Interviewer: The target is an ABM domain-containing protein from Alphaproteobacteria: MYARIINITAQSETQLTMWQEMFKNIGSKNLTELGAIQITLTKISPNKAVLVNIYKDKNTAVKVFQNTKDKVSELSKLLKMEINEGEVVFSQNLLTQE

The starting nanobody, numbered sequentially along its chain, is: EVQLLESGGGLVQPGGSLRLSCAASGRILRIFDSAWFRQAPGKERELVSEIYLSDVTNYADSVKGRFTISRDNSKNTLYLQMNSLKPEDTAVYYCNAFIQVDGVLEDYWGQGTLVTVSS

Predicted structure:
């Protein structure tokens, strides 16, 4: 598995909230259709959030980046973005066990 | 200001080799993906090879096995090793990279370097 981690700093709480709603309604669906297998968006503070996207492999992560880079470029002009990525060395999901 | 500068182009005989370099300068936070494109006279610009932050690489079918893309992150430099050159490889070669500068992510292009493969 391969992860892309995006730290987002908005200019205001209002800007972050508006972006978060657009992401939940539009961006998350697009990422899922392109091949994201897990998407987690966490509000860190009123104007800061962290997005973690997980893909099955490096090739999928590359495909998703290629298909979203124009939108990422546009967003980077409005929101401060710090983007990191790497191989997932441990992952466990316990919330869906019954 | 970010600039990409290609070097290493020139005249070479068929079967010869060249190594292209592309040096990125300026206040660069991160280089995400990098590529070589080429444009022959009267033709559209085409992708030759690309390398991503993850080290995944791709090659056009016409250069597979003959060309090798690589990079040196300590020097912000992209390379293209071109072996077994053919007259069909004659083109202006352009460096392209998706770079983060002051928080903004954009594509950057070099001015190109001419490669001529001729007897």
């Amino acid at each position: 598995m391969y992860a892309r981690i995006i730290n987002i700093t908005a200019q205001s709480e209002t800007q972050l909230t508006m972006w978060q709603e657009m992401f939940k309604n539009i961006g998350s669906k697009n990422l899922t259709e392109l091949g994201a297998i897990q998407i987690t968006l966490t509000k860190i503070s009123p104007n800061k959030a962290v997005l973690v996207n997980i893909y099955k492999d490096k090739n999928t992560a590359v495909k998703v980046f290629q298909n979203t880079k124009d939108k990422v470029s546009e967003l980077s002009k409005l929101l401060k973005m710090e983007i990191n990525e790497g191989e997932v060395v441990f992952s466990q999901n316990l919330l869906t066990q019954e | 200001e970010v600039q990409l500068l290609e070097s290493g182009g020139g005249l070479v005989q068929p079967g010869g080799s060249l190594r292209l370099s592309c040096a990125a300068s300026g206040r660069i936070l991160r280089i995400f993906d990098s590529a070589w494109f080429r444009q022959a006279p009267g033709k559209e610009r085409e992708l030759v090879s690309e390398i991503y932050l993850s080290d995944v690489t791709n090659y056009a079918d016409s250069v597979k096995g003959r060309f090798t893309i690589s990079r040196d992150n300590s020097k912000n430099t992209l390379y293209l090793q071109m072996n077994s050159l053919k007259p069909e490889d004659t083109a202006v070669y352009y460096c392209n990279a998706f770079i983060q500068v002051d928080g903004v992510l954009e594509d950057y292009w070099g001015q190109g370097t001419l490669v001529t493969v001729s007897s």

Designer: Every structure and binding outcome here is a computational prediction, not a measurement.

Interviewer: Does V56G+V104Y+L105W strengthen binding?

Designer: No, predicted binding gets much weaker, with no reliable placement on the target. In the starting design, our baseline, CDR2's Val56 rests against target Lys58 and Val62, while CDR3's Val104 meets target Lys77 and Leu105 forms backbone hydrogen bonds with target Ser73 and Ser76. Glycine removes packing and the aromatics may crowd the target helix.

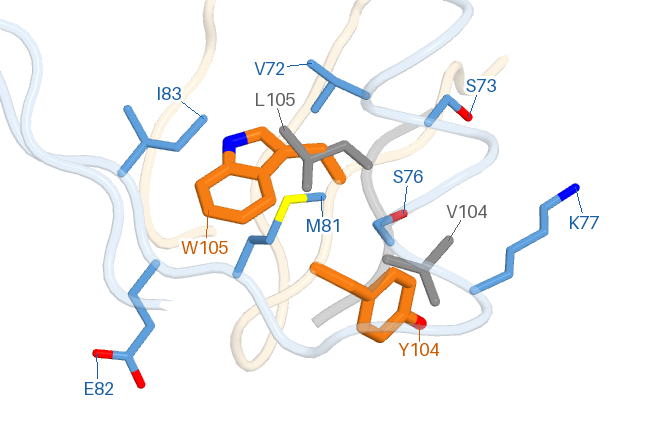
L105W and V104Y near target Ser73, Ser76 and Lys77, with old side chains gray, new ones orange and target residues blue. Only one of the repeated predictions is pictured each time, with dashes for its possible hydrogen bonds; the discussion ignores those that don't recur across predictions.

Interviewer: How should Y52D+L105S rank against the baseline?

Designer: Far below it, with no dependable binding mode predicted. CDR2's Tyr52 normally covers target Val62 and Gln66, which a short, charged aspartate would do poorly. Serine at 105 could keep the backbone bonds but offers little nonpolar surface.

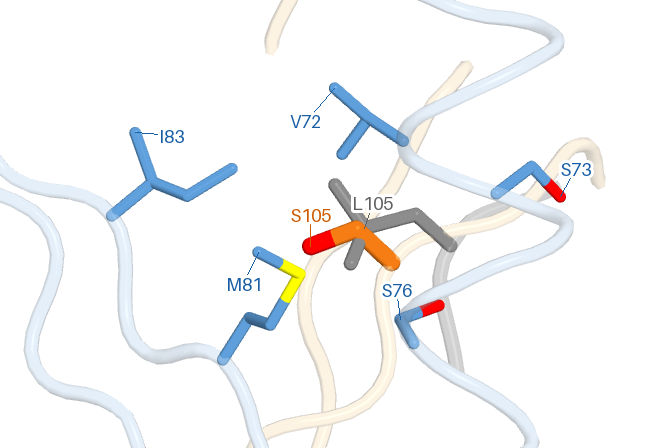
L105S near target Val72, Ser73 and Ser76.

Interviewer: Can F32S+S54D out-bind the baseline?

Designer: No, it falls far short in the prediction and finds no convincing position. Serine gives up the hydrophobic contact of CDR1's Phe32 with target Phe65 and Ile83. CDR2's Ser54 lies against target Tyr2 and Lys58, where aspartate might pair with the lysine but would be costly to bury.

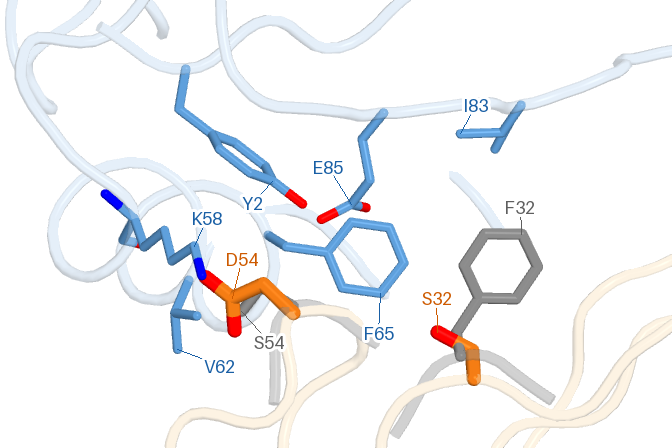
S54D and F32S laid onto the baseline's pose, near target Tyr2, Lys58, Phe65 and Ile83.

Interviewer: Does F32Y+L53H+V56I+E106R make this a weaker binder?

Designer: Yes, much weaker by prediction, and its placement is uncertain. Tyrosine brings a hydroxyl to Phe32's hydrophobic patch, histidine replaces Leu53 against target Glu85, and isoleucine enlarges Val56. CDR3's Glu106 only grazes target Ser73 and Lys77, but arginine could repel that lysine. The effects cannot be separated.

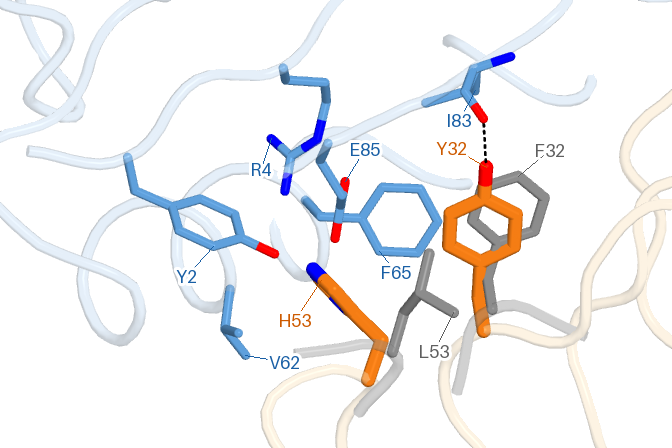
F32Y and L53H near target Phe65, Ile83 and Glu85.

Interviewer: Rate Y52W+G103R+V104I as a modification.

Designer: Very harmful, most likely, as the model cannot settle on a complex. All the substitutions add bulk: at Tyr52 against target Val62 and Gln66, at CDR3's Gly103 beside target Ser76, and at Val104 against target Lys77. Crowding is plausible, as is losing a bend that glycine permits.

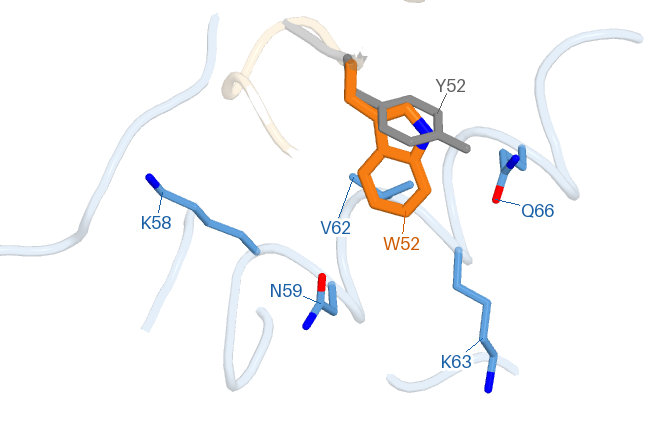
Y52W laid onto the baseline's pose, near target Val62 and Gln66.

Interviewer: Does R30S+Y52N+E106W strengthen binding?

Designer: No, expected binding drops sharply, leaving no trustworthy pose. CDR1's Arg30 hydrogen-bonds to target Asn84 and the backbone of target Ile83, a strand that serine probably cannot reach. Asparagine also removes Tyr52's ring, and tryptophan puts bulk at the peripheral position 106.

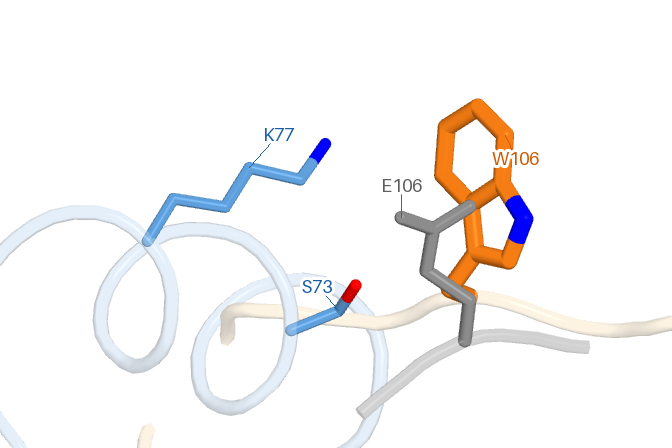
E106W laid onto the baseline's pose, near target Ser73 and Lys77.

Interviewer: Where does R30K+D107Q rank?

Designer: Above the baseline in predicted binding, so it becomes the new baseline. Lys30, still long and positive, keeps the bonds to target Ile83 and Asn84. CDR3's Asp107 only brushed target Lys69, and Gln107 makes no lasting contact.

Nearby, binder Gln100 trades its bond to the backbone of target Met81 for bonds to target Glu82 and the Ile83 backbone, while binder Phe98 loses contact with target Phe65 and Ser73. A better fit along the strand may explain the gain, though neither substitution is tested alone.

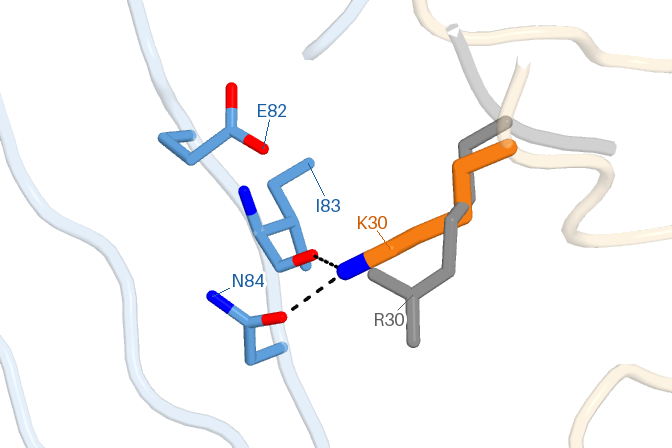
R30K near target Glu82, Ile83 and Asn84.

Interviewer: Can D33W+Y52V+G103F+V104H out-bind this baseline?

Designer: No, it is predicted to fall far short, without a credible pose. Tryptophan cannot reproduce CDR1 Asp33's salt bridge to target Lys69, and valine cannot supply Tyr52's hydrogen bond to target Gln66. Gly103 now pairs backbone to backbone with target Met81, which phenylalanine could disturb. Val104 has only glancing contacts to lose.

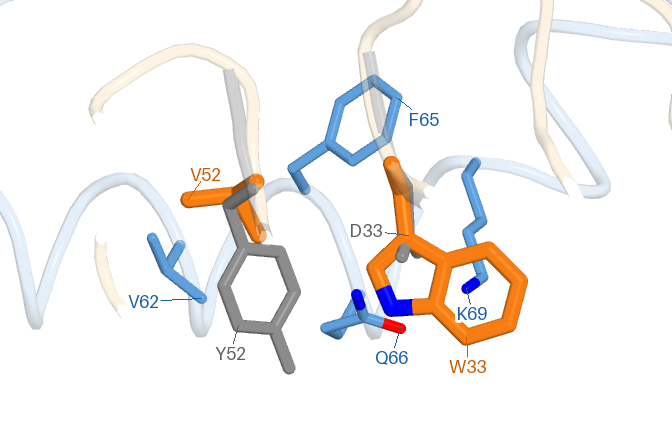
Y52V and D33W laid onto the baseline's pose, near target Val62, Gln66 and Lys69.

Interviewer: Does D33Q+F98Y+Q100E weaken binding?

Designer: No, the prediction is a stronger binder, and all three carry forward. Gln33 replaces the salt bridge with a hydrogen bond to target Lys69 and drops the bond to target Gln66. In CDR3, Tyr98 keeps touching target Lys69, regains target Phe65 and hydrogen-bonds to target Asp70. Glu100 holds the target's Ile83 backbone but lets go of Glu82. A ring with a hydroxyl seems suited to this partly polar helix face, but the credit belongs to the set.

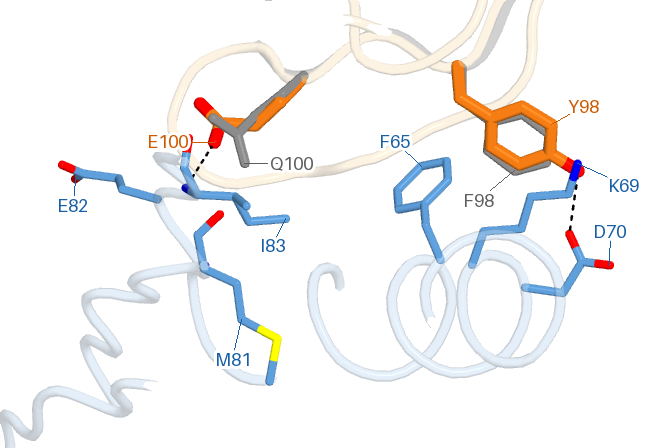
Q100E and F98Y near target Phe65, Lys69, Asp70 and Ile83.

Interviewer: How would you rate V56S+N58G+V104L?

Designer: Most likely very harmful, since no clear binding mode is predicted. Serine reduces Val56's nonpolar contact with target Lys58 and Val62, and glycine may loosen CDR2. The binder's Asn58 and Val104 only skim the target, so their contacts explain little.

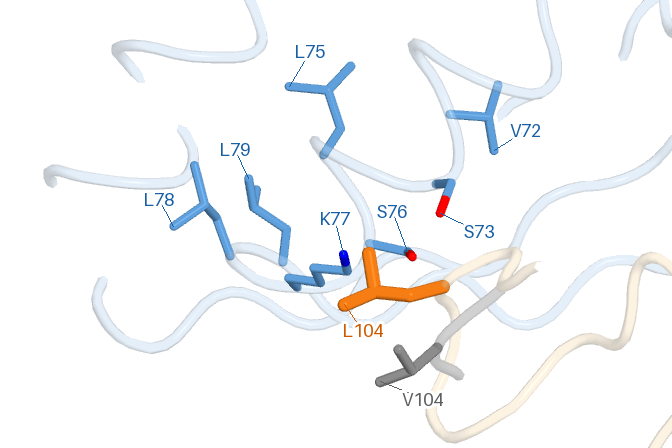
V104L laid onto the baseline's pose, near target Ser76 and Lys77.

Interviewer: Does Q33R+S54N+V56I+Y98F strengthen binding?

Designer: No, modelled binding is far weaker and the pose unresolved. Arginine puts positive charge where Gln33 bonds to target Lys69, and phenylalanine removes Tyr98's bond to target Asp70. The larger residues at 54 and 56 may also fit poorly around target Lys58.

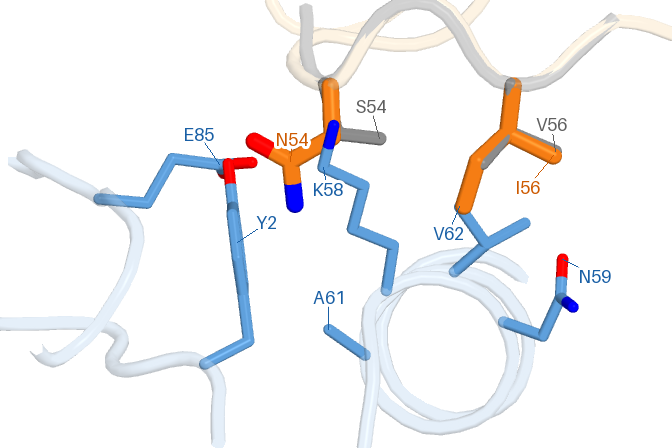
S54N and V56I laid onto the baseline's pose, near target Tyr2, Lys58 and Val62.

Interviewer: How should L105H+E106D be ranked?

Designer: Far below the baseline, with no secure placement predicted. Leu105 here nestles against target Phe65, Val72 and Ser73, and Glu106 lies along target Lys77. Histidine is more polar and aspartate shorter, but those contacts do not reveal why the loss is so large.

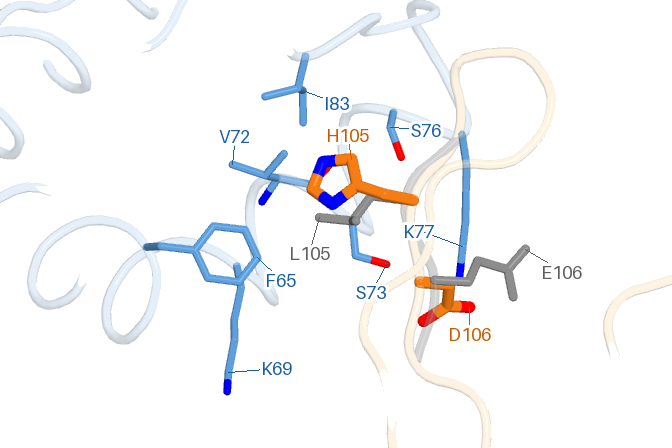
L105H and E106D laid onto the baseline's pose, near target Phe65, Val72, Ser73 and Lys77.

Interviewer: Can S54R+D102S+L105G out-bind the baseline?

Designer: No, it trails badly in the prediction and has no reliable pose. Arginine at 54 brings bulk and like charge to target Lys58, while glycine strips away Leu105's packing. CDR3's Asp102 is only lightly in touch with target Lys80, though serine removes a complementary charge.

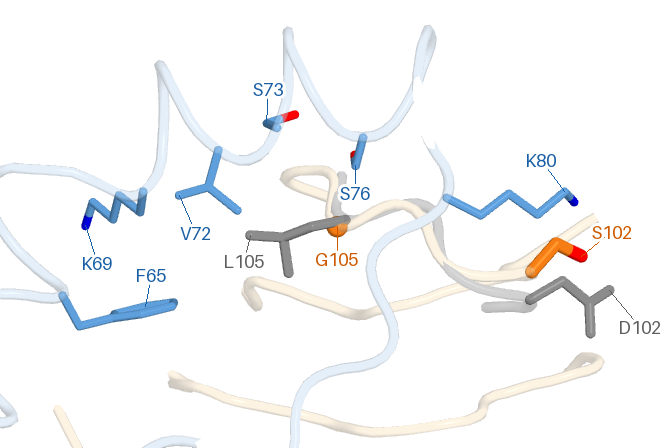
L105G and D102S laid onto the baseline's pose, near target Val72, Ser73 and Lys80.

Interviewer: Does K30R+Y98F+E100Q+L105F make a weaker binder?

Designer: Yes, it is predicted to be weaker, although it stays docked. Phe105 extends its packing to target Lys69 and Ile83, and Gln100 adds contacts with target Met81 and Glu82. However, Arg30 loses the target's Ile83 backbone, Phe98 cannot bond to target Asp70, and Gln33 releases target Lys69. The added contacts apparently do not make up for those hydrogen bonds.

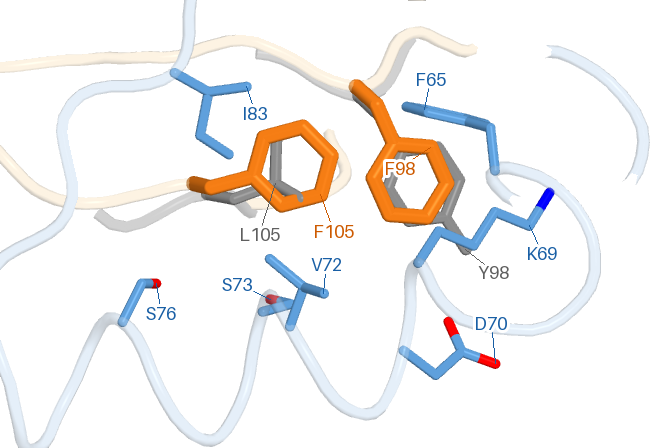
L105F and Y98F near target Phe65, Lys69, Asp70 and Ile83.

Interviewer: Rate L29S+V104R+L105H+Q107D.

Designer: Beneficial, most likely, and this predicted gain makes it the baseline. His105 keeps the backbone bonds to target Ser73 and Ser76, sits against target Val72, Ser76 and Ile83, and adds a hydrogen bond to the target's Met81 backbone. It thus links helix and strand in a way leucine's side chain cannot. Asp107 forms a salt bridge with target Lys69, despite nearby target Asp70. Ser29 in CDR1 makes no steady contact, and Arg104 hardly any.

Tyr98 switches from target Asp70 to the backbone of target Lys69 and Ser73, while Lys30 loses target Ile83 and Glu106 loses target Lys77. Histidine at 105 fared badly alongside E106D, so its value appears to depend on its neighbors.

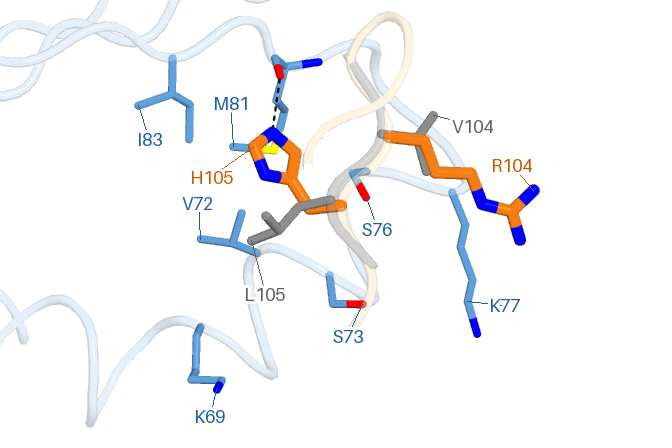
L105H and V104R near target Val72, Ser76, Lys77 and Met81.

Interviewer: Does S54D+E100L+G103D strengthen binding?

Designer: No, computed binding gets much weaker, with no well-defined complex. Leucine cannot make Glu100's hydrogen bond to the target's Ile83 backbone. Aspartate at 103 may distort the backbone pairing with target Met81, and at 54 it may upset serine's close fit against target Tyr2 and Lys58.

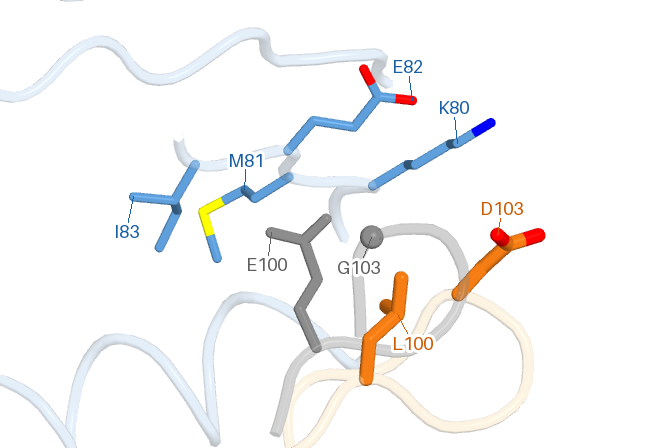
G103D and E100L near target Met81, Glu82 and Ile83.

Interviewer: Where does Y52A+E100M+D102W rank?

Designer: Below the baseline in the prediction, though still docked. Tyr52 covered target Val62, Phe65 and Gln66, whereas Ala52 scarcely reaches Val62. Met100 stays against target Glu82 but loses the bond to target Ile83, and Trp102 gives up Asp102's salt bridge with target Lys80. Gln33 and Ser54 also lose hydrogen bonds, and a new one from Gly103 to target Glu82 seems insufficient compensation.

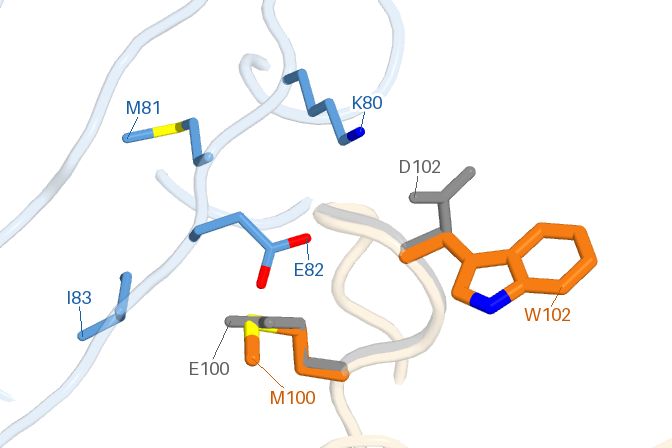
E100M and D102W near target Lys80, Glu82 and Ile83.

Interviewer: Can Y52P+S54R+E100L out-bind the baseline?

Designer: No, it is expected to fall far short, and its position is undetermined. Proline removes Tyr52's aromatic contact and constrains CDR2, arginine at 54 again faces target Lys58, and leucine forfeits Glu100's bond to the target strand.

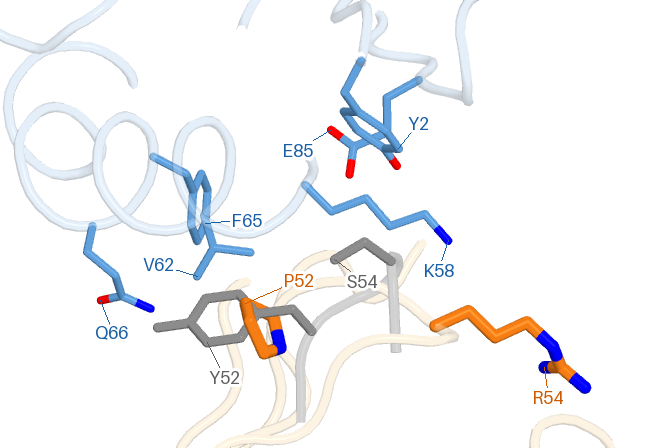
Y52P and S54R near target Tyr2, Lys58, Val62 and Gln66.

Interviewer: Which design comes out best overall?

Designer: The one from round 15, predicted to bind far better than the start, with a confidently modelled interface. It carries L29S+R30K+D33Q+F98Y+Q100E+V104R+L105H, with position 107 back to aspartate: EVQLLESGGGLVQPGGSLRLSCAASGRISKIFQSAWFRQAPGKERELVSEIYLSDVTNYADSVKGRFTISRDNSKNTLYLQMNSLKPEDTAVYYCNAYIEVDGRHEDYWGQGTLVTVSS

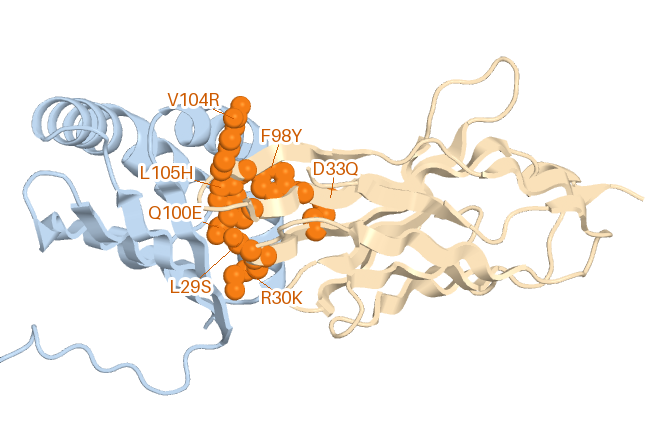
The final complex, with the target pale blue, the binder pale orange and side chains that differ from the start as orange spheres.

Interviewer: What does this target want from a binder?

Designer: The predictions favor covering both its helix and the neighboring strand. Around target Val62, Phe65 and Ile83, that means aromatic binder residues: Phe32, Tyr52 and Tyr98, the tyrosines also making hydrogen bonds. Near target Lys58, they favor compact Ser54 and Val56, and at target Lys69, polar Gln33 and acidic Asp107.

Along the target's Lys80 to Asn84 stretch, they favor hydrogen-bonding side chains at binder positions 30 and 100, aspartate at 102 and glycine at 103 for backbone pairing. Position 105 suits a medium-sized residue that packs against the helix, with histidine also bonding to the strand in the right surroundings.

The predictions argue against replacing binder Phe32, Tyr52, Val56 or Gly103, enlarging Ser54, making 100 nonpolar or shrinking 105, and against pointing positive charge at target Lys58 or Lys69. Since every round combines substitutions, these preferences are inferences from groups of changes.